The target was the bAvd-like domain-containing protein from the Parcubacteria group.

Target sequence: MPVLDKAKTSYKNWLSVHRNIERTARFGLGLKVDNLFLDLLELLRKAVFTPIDKKVLVLQLVSDKIDVLRFFIQILWESKLISNNQYILLETDINEIGRSVGGWKKGLISKTSAFKTEERKQ

Starting minibinder sequence: SSKELIEILLQMLLAEYQKLQQQYDFYTETRKRIDDDDDDDDDNDDLRARIDKNQDQIEKQKRELQEIIKALQKEKKQ

Here is the predicted structure of the unmutated complex.
């Protein structure tokens, strides 16, 4: 749940940035970023309810979505469509989500039979 | 099948490691653009500091992944 809460907060921050983007870009690249954010939220929610043996796969899809989202936010910034402060806000959020997803994947991998077998040899 | 599971997990972690490397490289290119682009109008020190911090965090994540990858590789050989 903590990573989903981070993602919800990040989406609220995105909404505040999105409404201030110039009209042409707001309905172009801005919409693309908005859809990627919503996709990220859906995948994270799906990961919560996915059985443990398939959860890492869904989290990999989450990681892929984060990469695409970061790429388009970088384009917004490089094109001067968002400010340095707006970019720092969003980029910080996305990195925190990425770290949390990475930690979640590592935690699940640590719980696999392979690691349990190593622990029980002692 | 334990060895098959280990192999699947290794492939996923190696792919994640490669994605972190690509992210790191993008920050390196971004810093170059900031350094090249502009000398006068920027108080880009905050951006440079943010990029450096993010690259440091990526290096930490890569190191943590390498430790798990190494452990799984050792288990696969056993």
């Amino acid at each position: 749940m903590p990573v989903l809460d981070k993602a919800k907060t990040s989406y609220k921050n995105w909404l505040s940035v999105h409404r201030n983007i110039e009209r042409t870009a707001r309905f172009g690249l801005g919409l693309k970023v908005d859809n990627l954010f919503l996709d990220l939220l859906e995948l994270l929610r799906k990961a919560v309810f996915t059985p443990i043996d398939k959860k890492v796969l869904v989290l990999q899809l989450v990681s892929d979505k984060i990469d695409v989202l970061r790429f388009f936010i970088q384009i917004l910034w490089e094109s001067k469509l968002i400010s340095n402060n707006q970019y720092i806000l969003l980029e910080t959020d996305i990195n925190e989500i990425g770290r949390s997803v990475g930690g979640w994947k590592k935690g699940l991998i640590s719980k696999t039979s392979a690691f349990k077998t190593e622990e029980r040899k002692q | 099948s334990s060895k098959e599971l280990i192999e699947i997990l290794l492939q996923m972690l190696l792919a994640e490691y490669q994605k972190l490397q690509q992210q790191y490289d993008f920050y390196t290119e971004t810093r170059k653009r900031i350094d090249d682009d502009d000398d006068d109008d920027d108080d880009n020190d905050d951006l440079r500091a943010r990029i450096d911090k993010n690259q440091d965090q990526i290096e930490k994540q890569k190191r943590e992944l390498q430790e798990i990858i190494k452990a799984l590789q050792k288990e696969k050989k056993q």

All structures and binding outcomes were computed rather than measured.

## Candidate 1

The starting design, serving as the template, received two substitutions: methionine 12 to leucine and aspartate 46 to glutamate. Met12 had rested against target Val56 and Gln60, while Asp46 had grazed target Ile88. The pair was predicted to reduce affinity. No reliable complex emerged to explain the loss, although the shorter, branched leucine may have fitted the Val56 patch poorly.

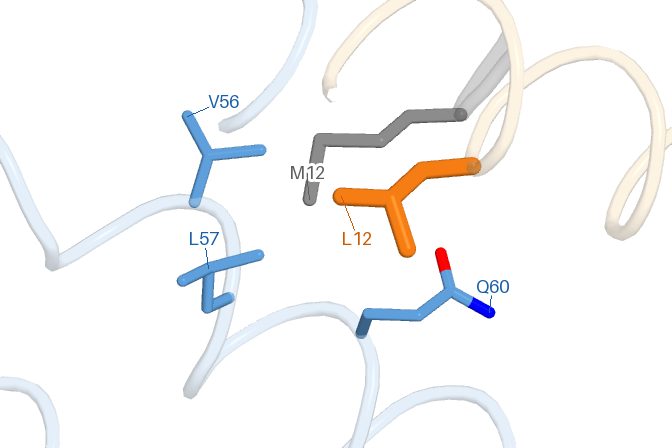
Methionine 12 to leucine, with the old side chain in gray, the new one in orange, and target Val56, Leu57 and Gln60 in blue. Throughout, dashed lines are the polar contacts of just the one model drawn; some don't hold up in repeat predictions, and the text doesn't count them.

## Candidate 2

Glutamate 16 to proline was paired with leucine 72 to valine. Binder Glu16 had formed a salt bridge with target Lys105, and Leu72 had brushed target Ile109. Predicted binding got worse, and the binder could not be placed reliably. Proline lacks both the charge and a backbone amide hydrogen, so it may have cost the bridge and distorted the first helix.

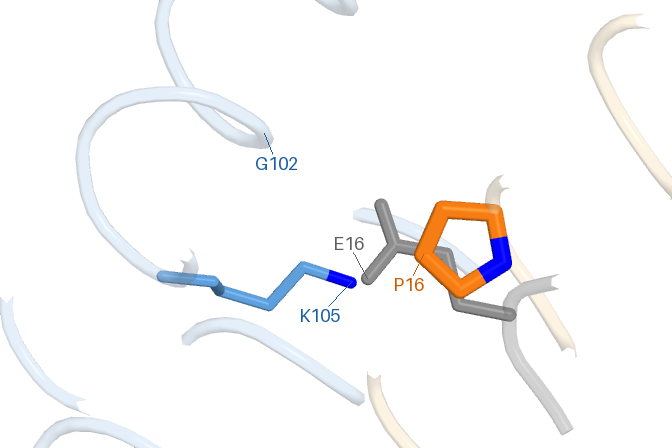
Glutamate 16 to proline, beside target Gly102 and Lys105.

## Candidate 3

Isoleucine 6 to glutamine accompanied phenylalanine 26 to methionine. Binder Ile6 had made no lasting contact, whereas Phe26 had leaned on target Gln74. The substitutions yielded a binder predicted to be about equivalent to the template, which was retained. Neither new residue engaged the target consistently, suggesting that the Gln74 packing contributed little at this stage.

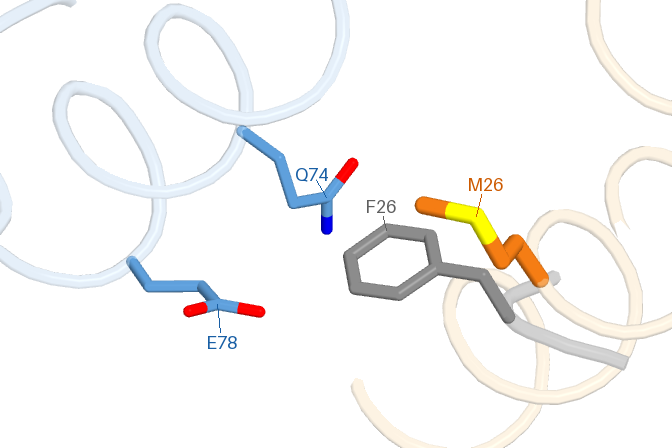
Phenylalanine 26 to methionine, beside target Gln74 and Glu78.

## Candidate 4

Glutamate 16 to methionine and lysine 19 to arginine altered the binder's salt-bridge partners for target Lys105 and Asp64, respectively. With both in place, modelled engagement was worse than the template's. The bound arrangement was uncertain, but because arginine preserves a positive charge, the lost negative charge at position 16 was the likelier cause.

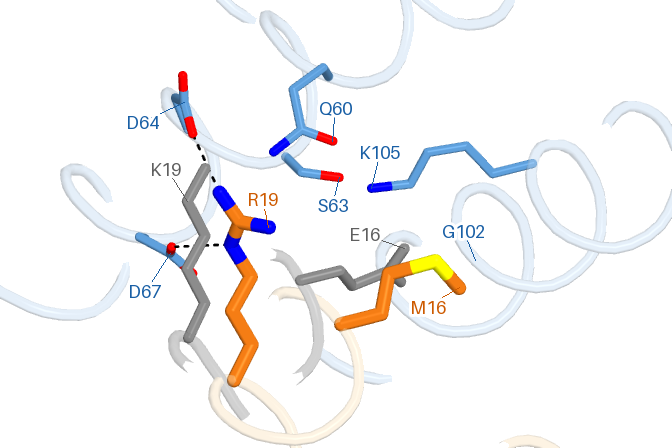
Lysine 19 to arginine and glutamate 16 to methionine, with target residues including Asp64, Asp67 and Lys105.

## Candidate 5

Lysine 19 to tyrosine was combined with leucine 65 to isoleucine. Binder Lys19 had paired with target Asp64, and Leu65, on the second helix, had lain against target Lys106. Predicted affinity went down. Without a dependable model of the complex, the decline could not be traced to either substitution.

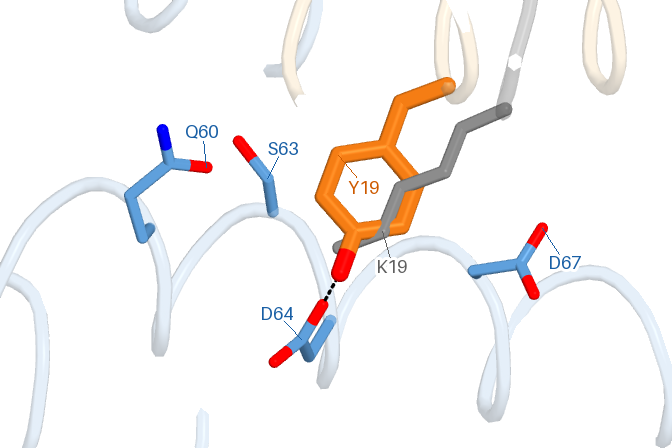
Lysine 19 to tyrosine, beside target Gln60, Ser63, Asp64 and Asp67.

## Candidate 6

The substitutions were leucine 5 to alanine and arginine 33 to leucine. Binder Leu5 had skimmed target Thr112, and Arg33 had formed a salt bridge with target Glu78. The combination was computed to be affinity-reducing. Its placement was unresolved, though losing arginine's long, polar side chain plausibly contributed.

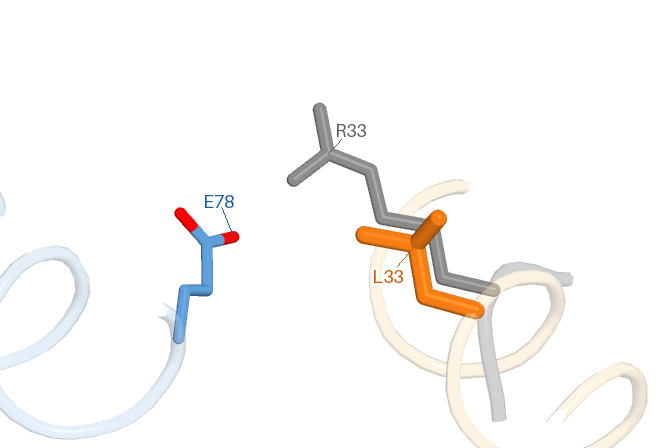
Arginine 33 to leucine near target Glu78, with the candidate overlaid on the template's pose.

## Candidate 7

Glutamate 16 to alanine came with arginine 50 to lysine. Binder Glu16 had bridged to target Lys105, and Arg50 had hydrogen-bonded to target Thr92. Binding was predicted to worsen, and no clear docking geometry was found. Proline, methionine and alanine at position 16 had now each accompanied a loss, suggesting that the carboxylate mattered, although none was tested alone.

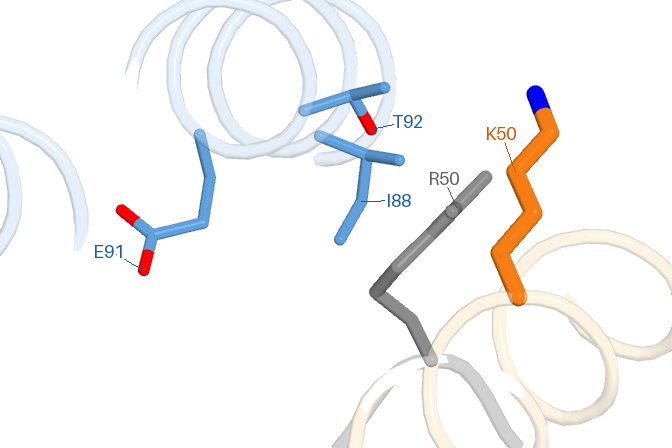
Arginine 50 to lysine, beside target Ile88, Glu91 and Thr92.

## Candidate 8

Leucine 5 to phenylalanine and leucine 65 to arginine replaced binder residues that had, respectively, grazed target Thr112 and rested on target Lys106. The result was a binder expected to roughly match the template, which was kept. Phe5 stayed at the fringe of target Thr112, and Arg65 just reached target Gly102. Both positions therefore appeared fairly tolerant.

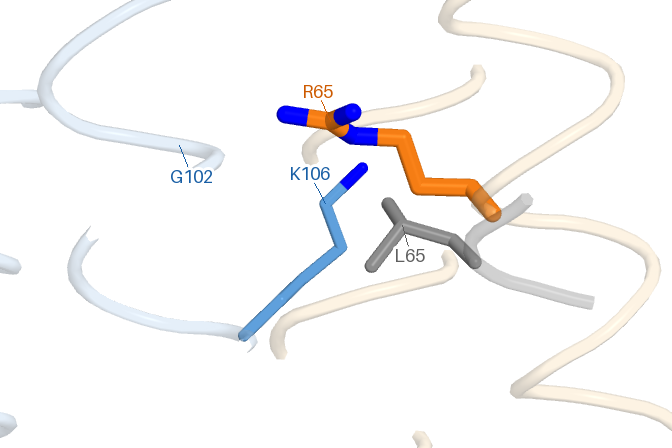
Leucine 65 to arginine, beside target Gly102 and Lys106.

## Candidate 9

Lysine 19 to arginine was paired with phenylalanine 26 to serine, at the binder's contacts with target Asp64 and Gln74. With these in place, the target was predicted to be engaged about as well as before, and the template was unchanged.

In a shifted pose, Arg19 bridged to target Asp64 and Asp67 but approached the like-charged Lys105, while Ser26 hydrogen-bonded to target Gln74 and Glu91. Hydrogen bonds to target Arg99 were gained, and those from binder Gln23 to target Arg70 and binder Tyr27 to target Glu91 were lost. These exchanges may have cancelled out.

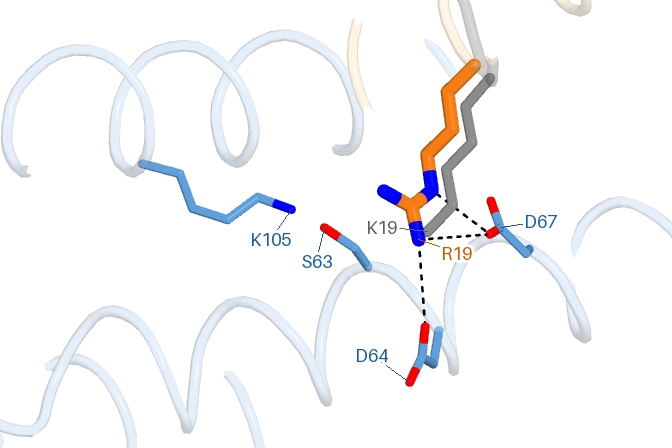
Lysine 19 to arginine near target Asp64, Asp67 and Lys105, with the template overlaid on the new pose.

## Candidate 10

This candidate combined leucine 5 to alanine, phenylalanine 26 to leucine and leucine 72 to asparagine. Binder Phe26 had packed against target Gln74, while Leu5 and Leu72 had lightly touched target Thr112 and Ile109. Predicted affinity fell. No trustworthy complex was obtained, leaving the cumulative loss of nonpolar surface as only a tentative explanation.

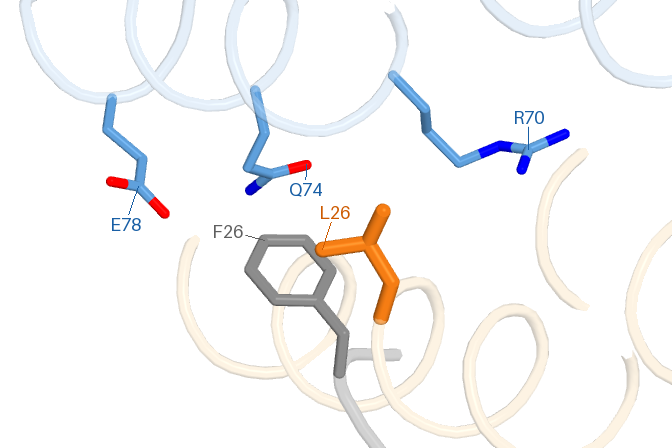
Phenylalanine 26 to leucine, beside target Arg70, Gln74 and Glu78.

## Candidate 11

Leucine 9 to asparagine accompanied phenylalanine 26 to leucine. The original binder residues had sat against target Ile109 and Gln74, respectively. The prediction classed the pair as affinity-reducing, and the new contacts could not be established. A small, polar asparagine would probably be a poor partner for nonpolar Ile109, although a cost from binder Leu26 could not be excluded.

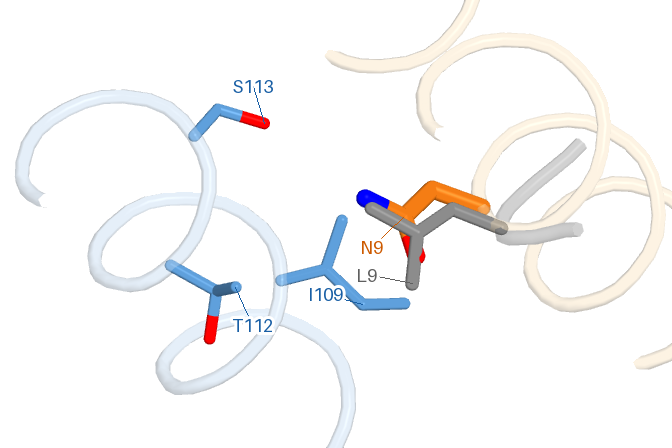
Leucine 9 to asparagine, beside target Ile109, Thr112 and Ser113.

## Candidate 12

Leucine 9 to tyrosine was combined with glutamine 57 to serine. Binder Leu9 had contacted target Ile109, and Gln57 had hydrogen-bonded to target Arg99. Predicted binding got far better, and this candidate became the template.

Tyr9 spanned target Val56, Ile109 and Thr112, whereas Ser57 only brushed target Asn95 and Arg99. Binder Phe26 and Thr30 also gained packing against target Trp77 and Tyr87, respectively. The aromatic ring's broader coverage of a largely nonpolar patch was a plausible reason, but the two substitutions were not separated.

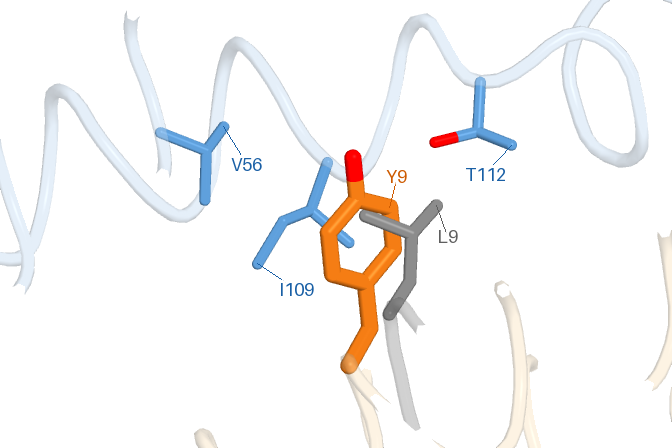
Leucine 9 to tyrosine, beside target Val56, Ile109 and Thr112.

## Candidate 13

The new template received serine 57 to glycine and isoleucine 68 to glutamate. Ser57 had marginally contacted target Asn95 and Arg99, and Ile68 had lain along target Lys106. The substitutions yielded a far looser binder in the prediction.

Glu68 kept the packing and added a salt bridge to target Lys106, but Gly57 made no stable contact and the binder moved. Its Leu13 lost target Ile109, although its Met12 gained that contact, and hydrogen bonds to target Arg70 and Glu91 disappeared. Glycine may have loosened the second helix, or the new charge may have favored a poorer alignment.

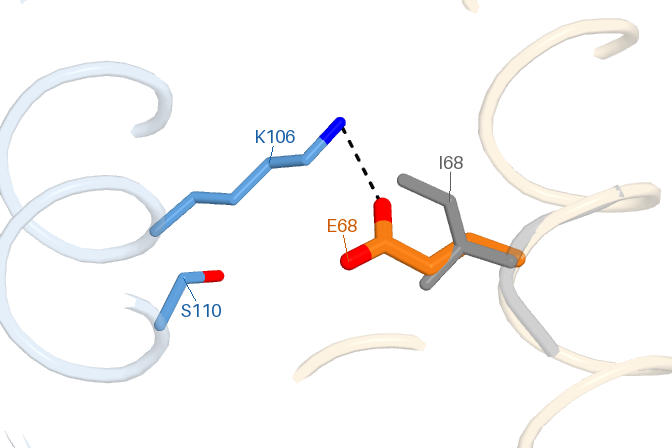
Isoleucine 68 to glutamate near target Lys106 and Ser110, with the template overlaid on the new pose.

## Candidate 14

Glutamine 61 to histidine and isoleucine 68 to leucine replaced binder residues packed against target Arg99 and Lys106, respectively. With both in place, the target was predicted to be engaged less well than by the template. His61 still met target Arg99, and Leu68 reached target Ile109 as well as Lys106, so the contacts did not explain the decline.

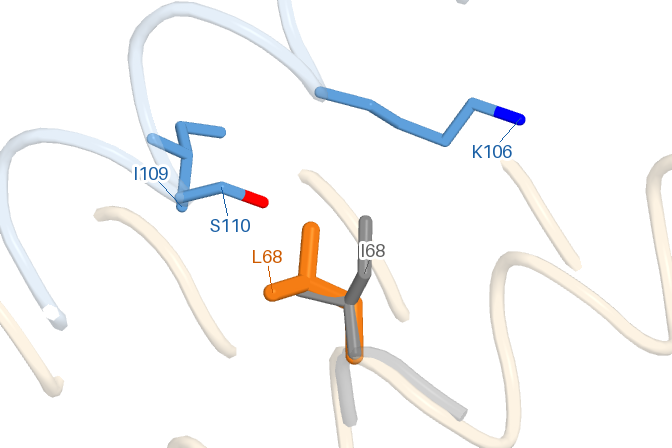
Isoleucine 68 to leucine, beside target Lys106, Ile109 and Ser110.

## Candidate 15

The substitutions were methionine 12 to phenylalanine, threonine 30 to valine and, in the binder's loop, aspartate 37 to glutamate. Met12 had contacted target Val56 and Gln60, Thr30 had rested on target Trp77 and Tyr87, and Asp37 had scarcely reached target Asn84. Predicted affinity went up, and all three were carried into the template.

Phe12 added target Leu57 to the earlier contacts, Val30 kept both aromatic partners, and Glu37 hydrogen-bonded to target Asn84. Binder Gln23 switched its hydrogen bond from target Arg70 to Gln74. A broader ring, a less polar surface against the aromatics and a longer reach from the loop could each have helped.

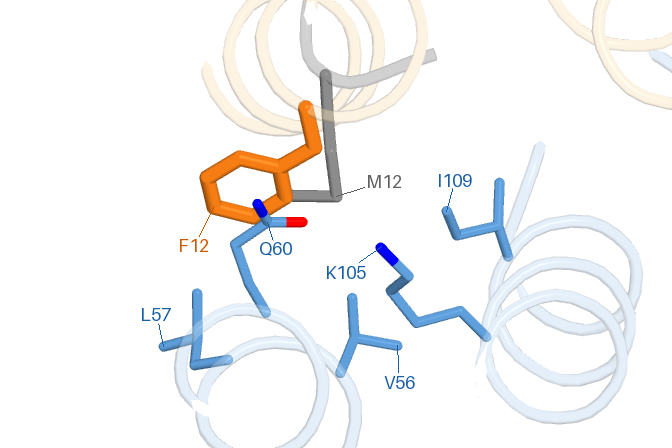
Methionine 12 to phenylalanine, with target residues including Val56, Leu57 and Gln60.

## Candidate 16

Phenylalanine 12 to tyrosine was combined with glutamate 37 to aspartate and arginine 50 to lysine. Phe12 had covered target Val56, Leu57 and Gln60, Glu37 had bonded to target Asn84, and Arg50 had lain against target Ile88 and Thr92. The set was predicted to be affinity-reducing.

Tyr12 only grazed target Gln60 and Lys105, Asp37 lost steady contact, and Lys50 kept only target Ile88. The pose shifted, separating binder Tyr9 from target Val56 and Ile109. The added hydroxyl at position 12 may have suited the nonpolar patch poorly, though the two shortened side chains could also have contributed.

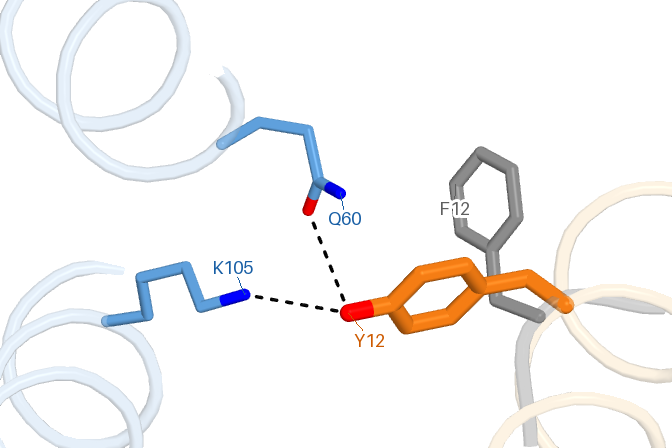
Phenylalanine 12 to tyrosine near target Gln60 and Lys105, with the template overlaid on the new pose.

## Candidate 17

Arginine 33 to tryptophan accompanied asparagine 54 to lysine. In this template, Arg33 had packed against target Trp77 and Lys80 and hydrogen-bonded to the Trp77 backbone, while Asn54 had bonded to target Thr92. Modelled binding got far worse, with no credible bound arrangement. Tryptophan may have been unable to reproduce arginine's polar contact, and Lys54 may have fitted poorly between the two proteins.

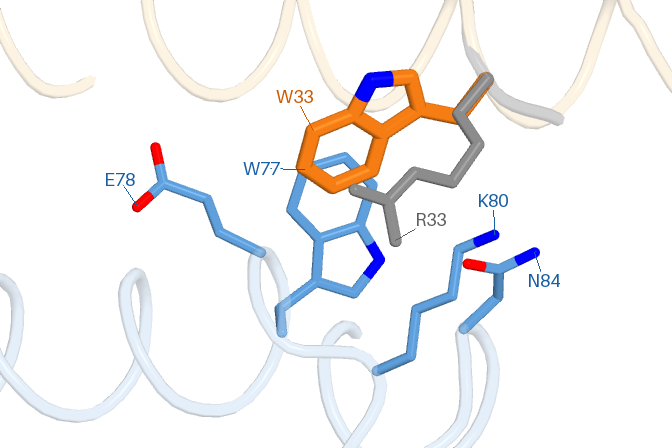
Arginine 33 to tryptophan near target Trp77, Glu78, Lys80 and Asn84, with the candidate overlaid on the template's pose.

## Candidate 18

Asparagine 54 to leucine was paired with isoleucine 68 to leucine. Binder Asn54 had hydrogen-bonded to target Thr92, and Ile68 had contacted target Lys106. The pair yielded a binder predicted to be tighter, which became the template.

Leu54 lay against target Glu91 and Asn95, and Leu68 against target Lys106 and Ile109. Binder Arg50 traded packing on target Thr92 for a hydrogen bond to target Asn85. Because Leu68 had made the same contacts in the lower-ranked candidate 14, its partner substitution probably mattered. Leu54 may have benefited from covering the carbon portions of polar side chains.

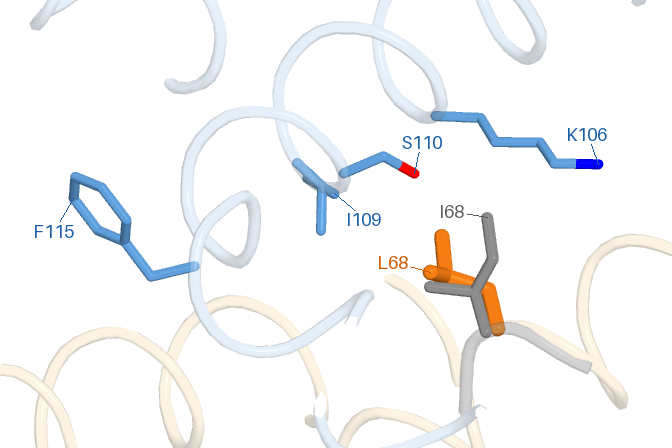
Isoleucine 68 to leucine, beside target Lys106, Ile109, Ser110 and Phe115.

## Candidate 19

This candidate carried serine 2 to tyrosine, lysine 19 to tyrosine and glutamine 73 to lysine. Ser2 had skimmed target Lys116, Lys19 had bridged to target Asp64 and rested on Asp67, and binder Gln73 had made no persistent contact. With these in place, predicted engagement about matched the template's, and none was adopted.

Tyr2 packed against target Lys116, Tyr19 lay on both target aspartates and hydrogen-bonded to Asp64, and binder Lys73 remained unengaged. The new contacts may have offset the lost salt bridge.

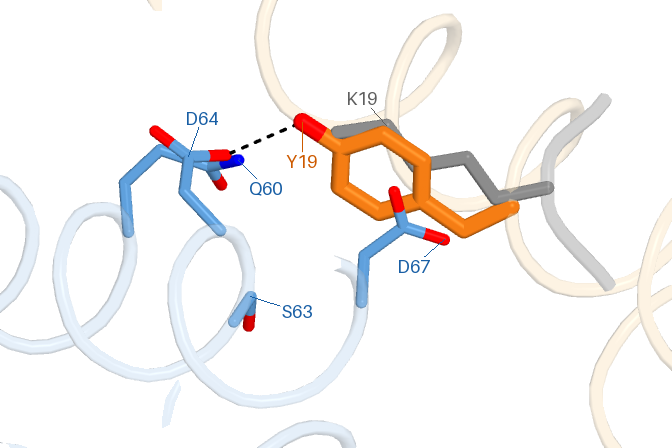
Lysine 19 to tyrosine, beside target Gln60, Ser63, Asp64 and Asp67.

## Final design and target preferences

Candidate 18 was the best design overall, with predicted binding far better than the start's. It carried leucine 9 to tyrosine, methionine 12 to phenylalanine, threonine 30 to valine, aspartate 37 to glutamate, asparagine 54 to leucine, glutamine 57 to serine and isoleucine 68 to leucine, and its interface was modelled with confidence.

Final sequence: SSKELIEIYLQFLLAEYQKLQQQYDFYTEVRKRIDDEDDDDDDNDDLRARIDKLQDSIEKQKRELQELIKALQKEKKQ

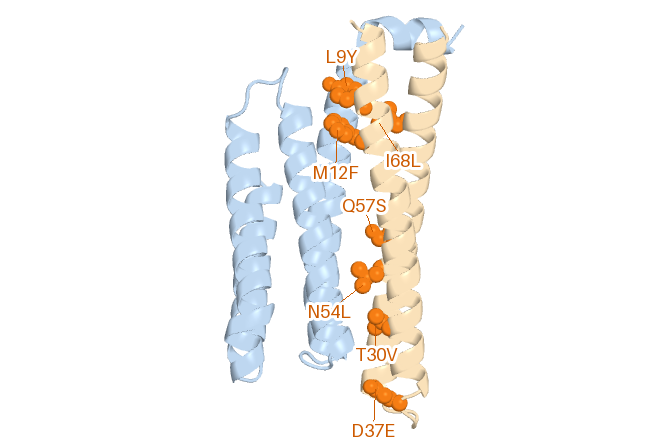
The final complex, with the target in pale blue, the binder in pale orange and side chains that differ from the start as orange spheres.

Because substitutions always came in groups, preferences at single positions remained inferences. The predictions favored broad coverage of the target's nonpolar Val56, Leu57 and Ile109, supplied by the binder's aromatic Tyr9 and Phe12 and its leucines 13, 68 and 72. At a second patch, around target Trp77, Tyr87 and Ile88, the favored design used aromatic or aliphatic side chains: Phe26, Tyr27, Val30, Leu47 and Ile51. Beside target Asn95, it had leucine at position 54 and a small serine at 57.

Polar contacts surrounded this packing. Binder Lys19 paired with target Asp64, although arginine and tyrosine were each tolerated in one of two combinations. Binder Gln23 and Tyr27 hydrogen-bonded to target Glu91, and the binder's long Arg33, Glu37 and Arg50 reached the target's Trp77 backbone, Asn84 and Asn85, respectively.

The predictions argued for retaining binder Arg33, Arg50 and Glu16, even though the last was not among the final contacts. They disfavored candidates with asparagine at position 9, leucine or tyrosine at 12, lysine at 54, glutamate at 68, or proline or glycine introduced into a helix. Overall, they favored extending the packing within the existing pose, since no candidate seen to shift that pose improved on its template, even with a new salt bridge.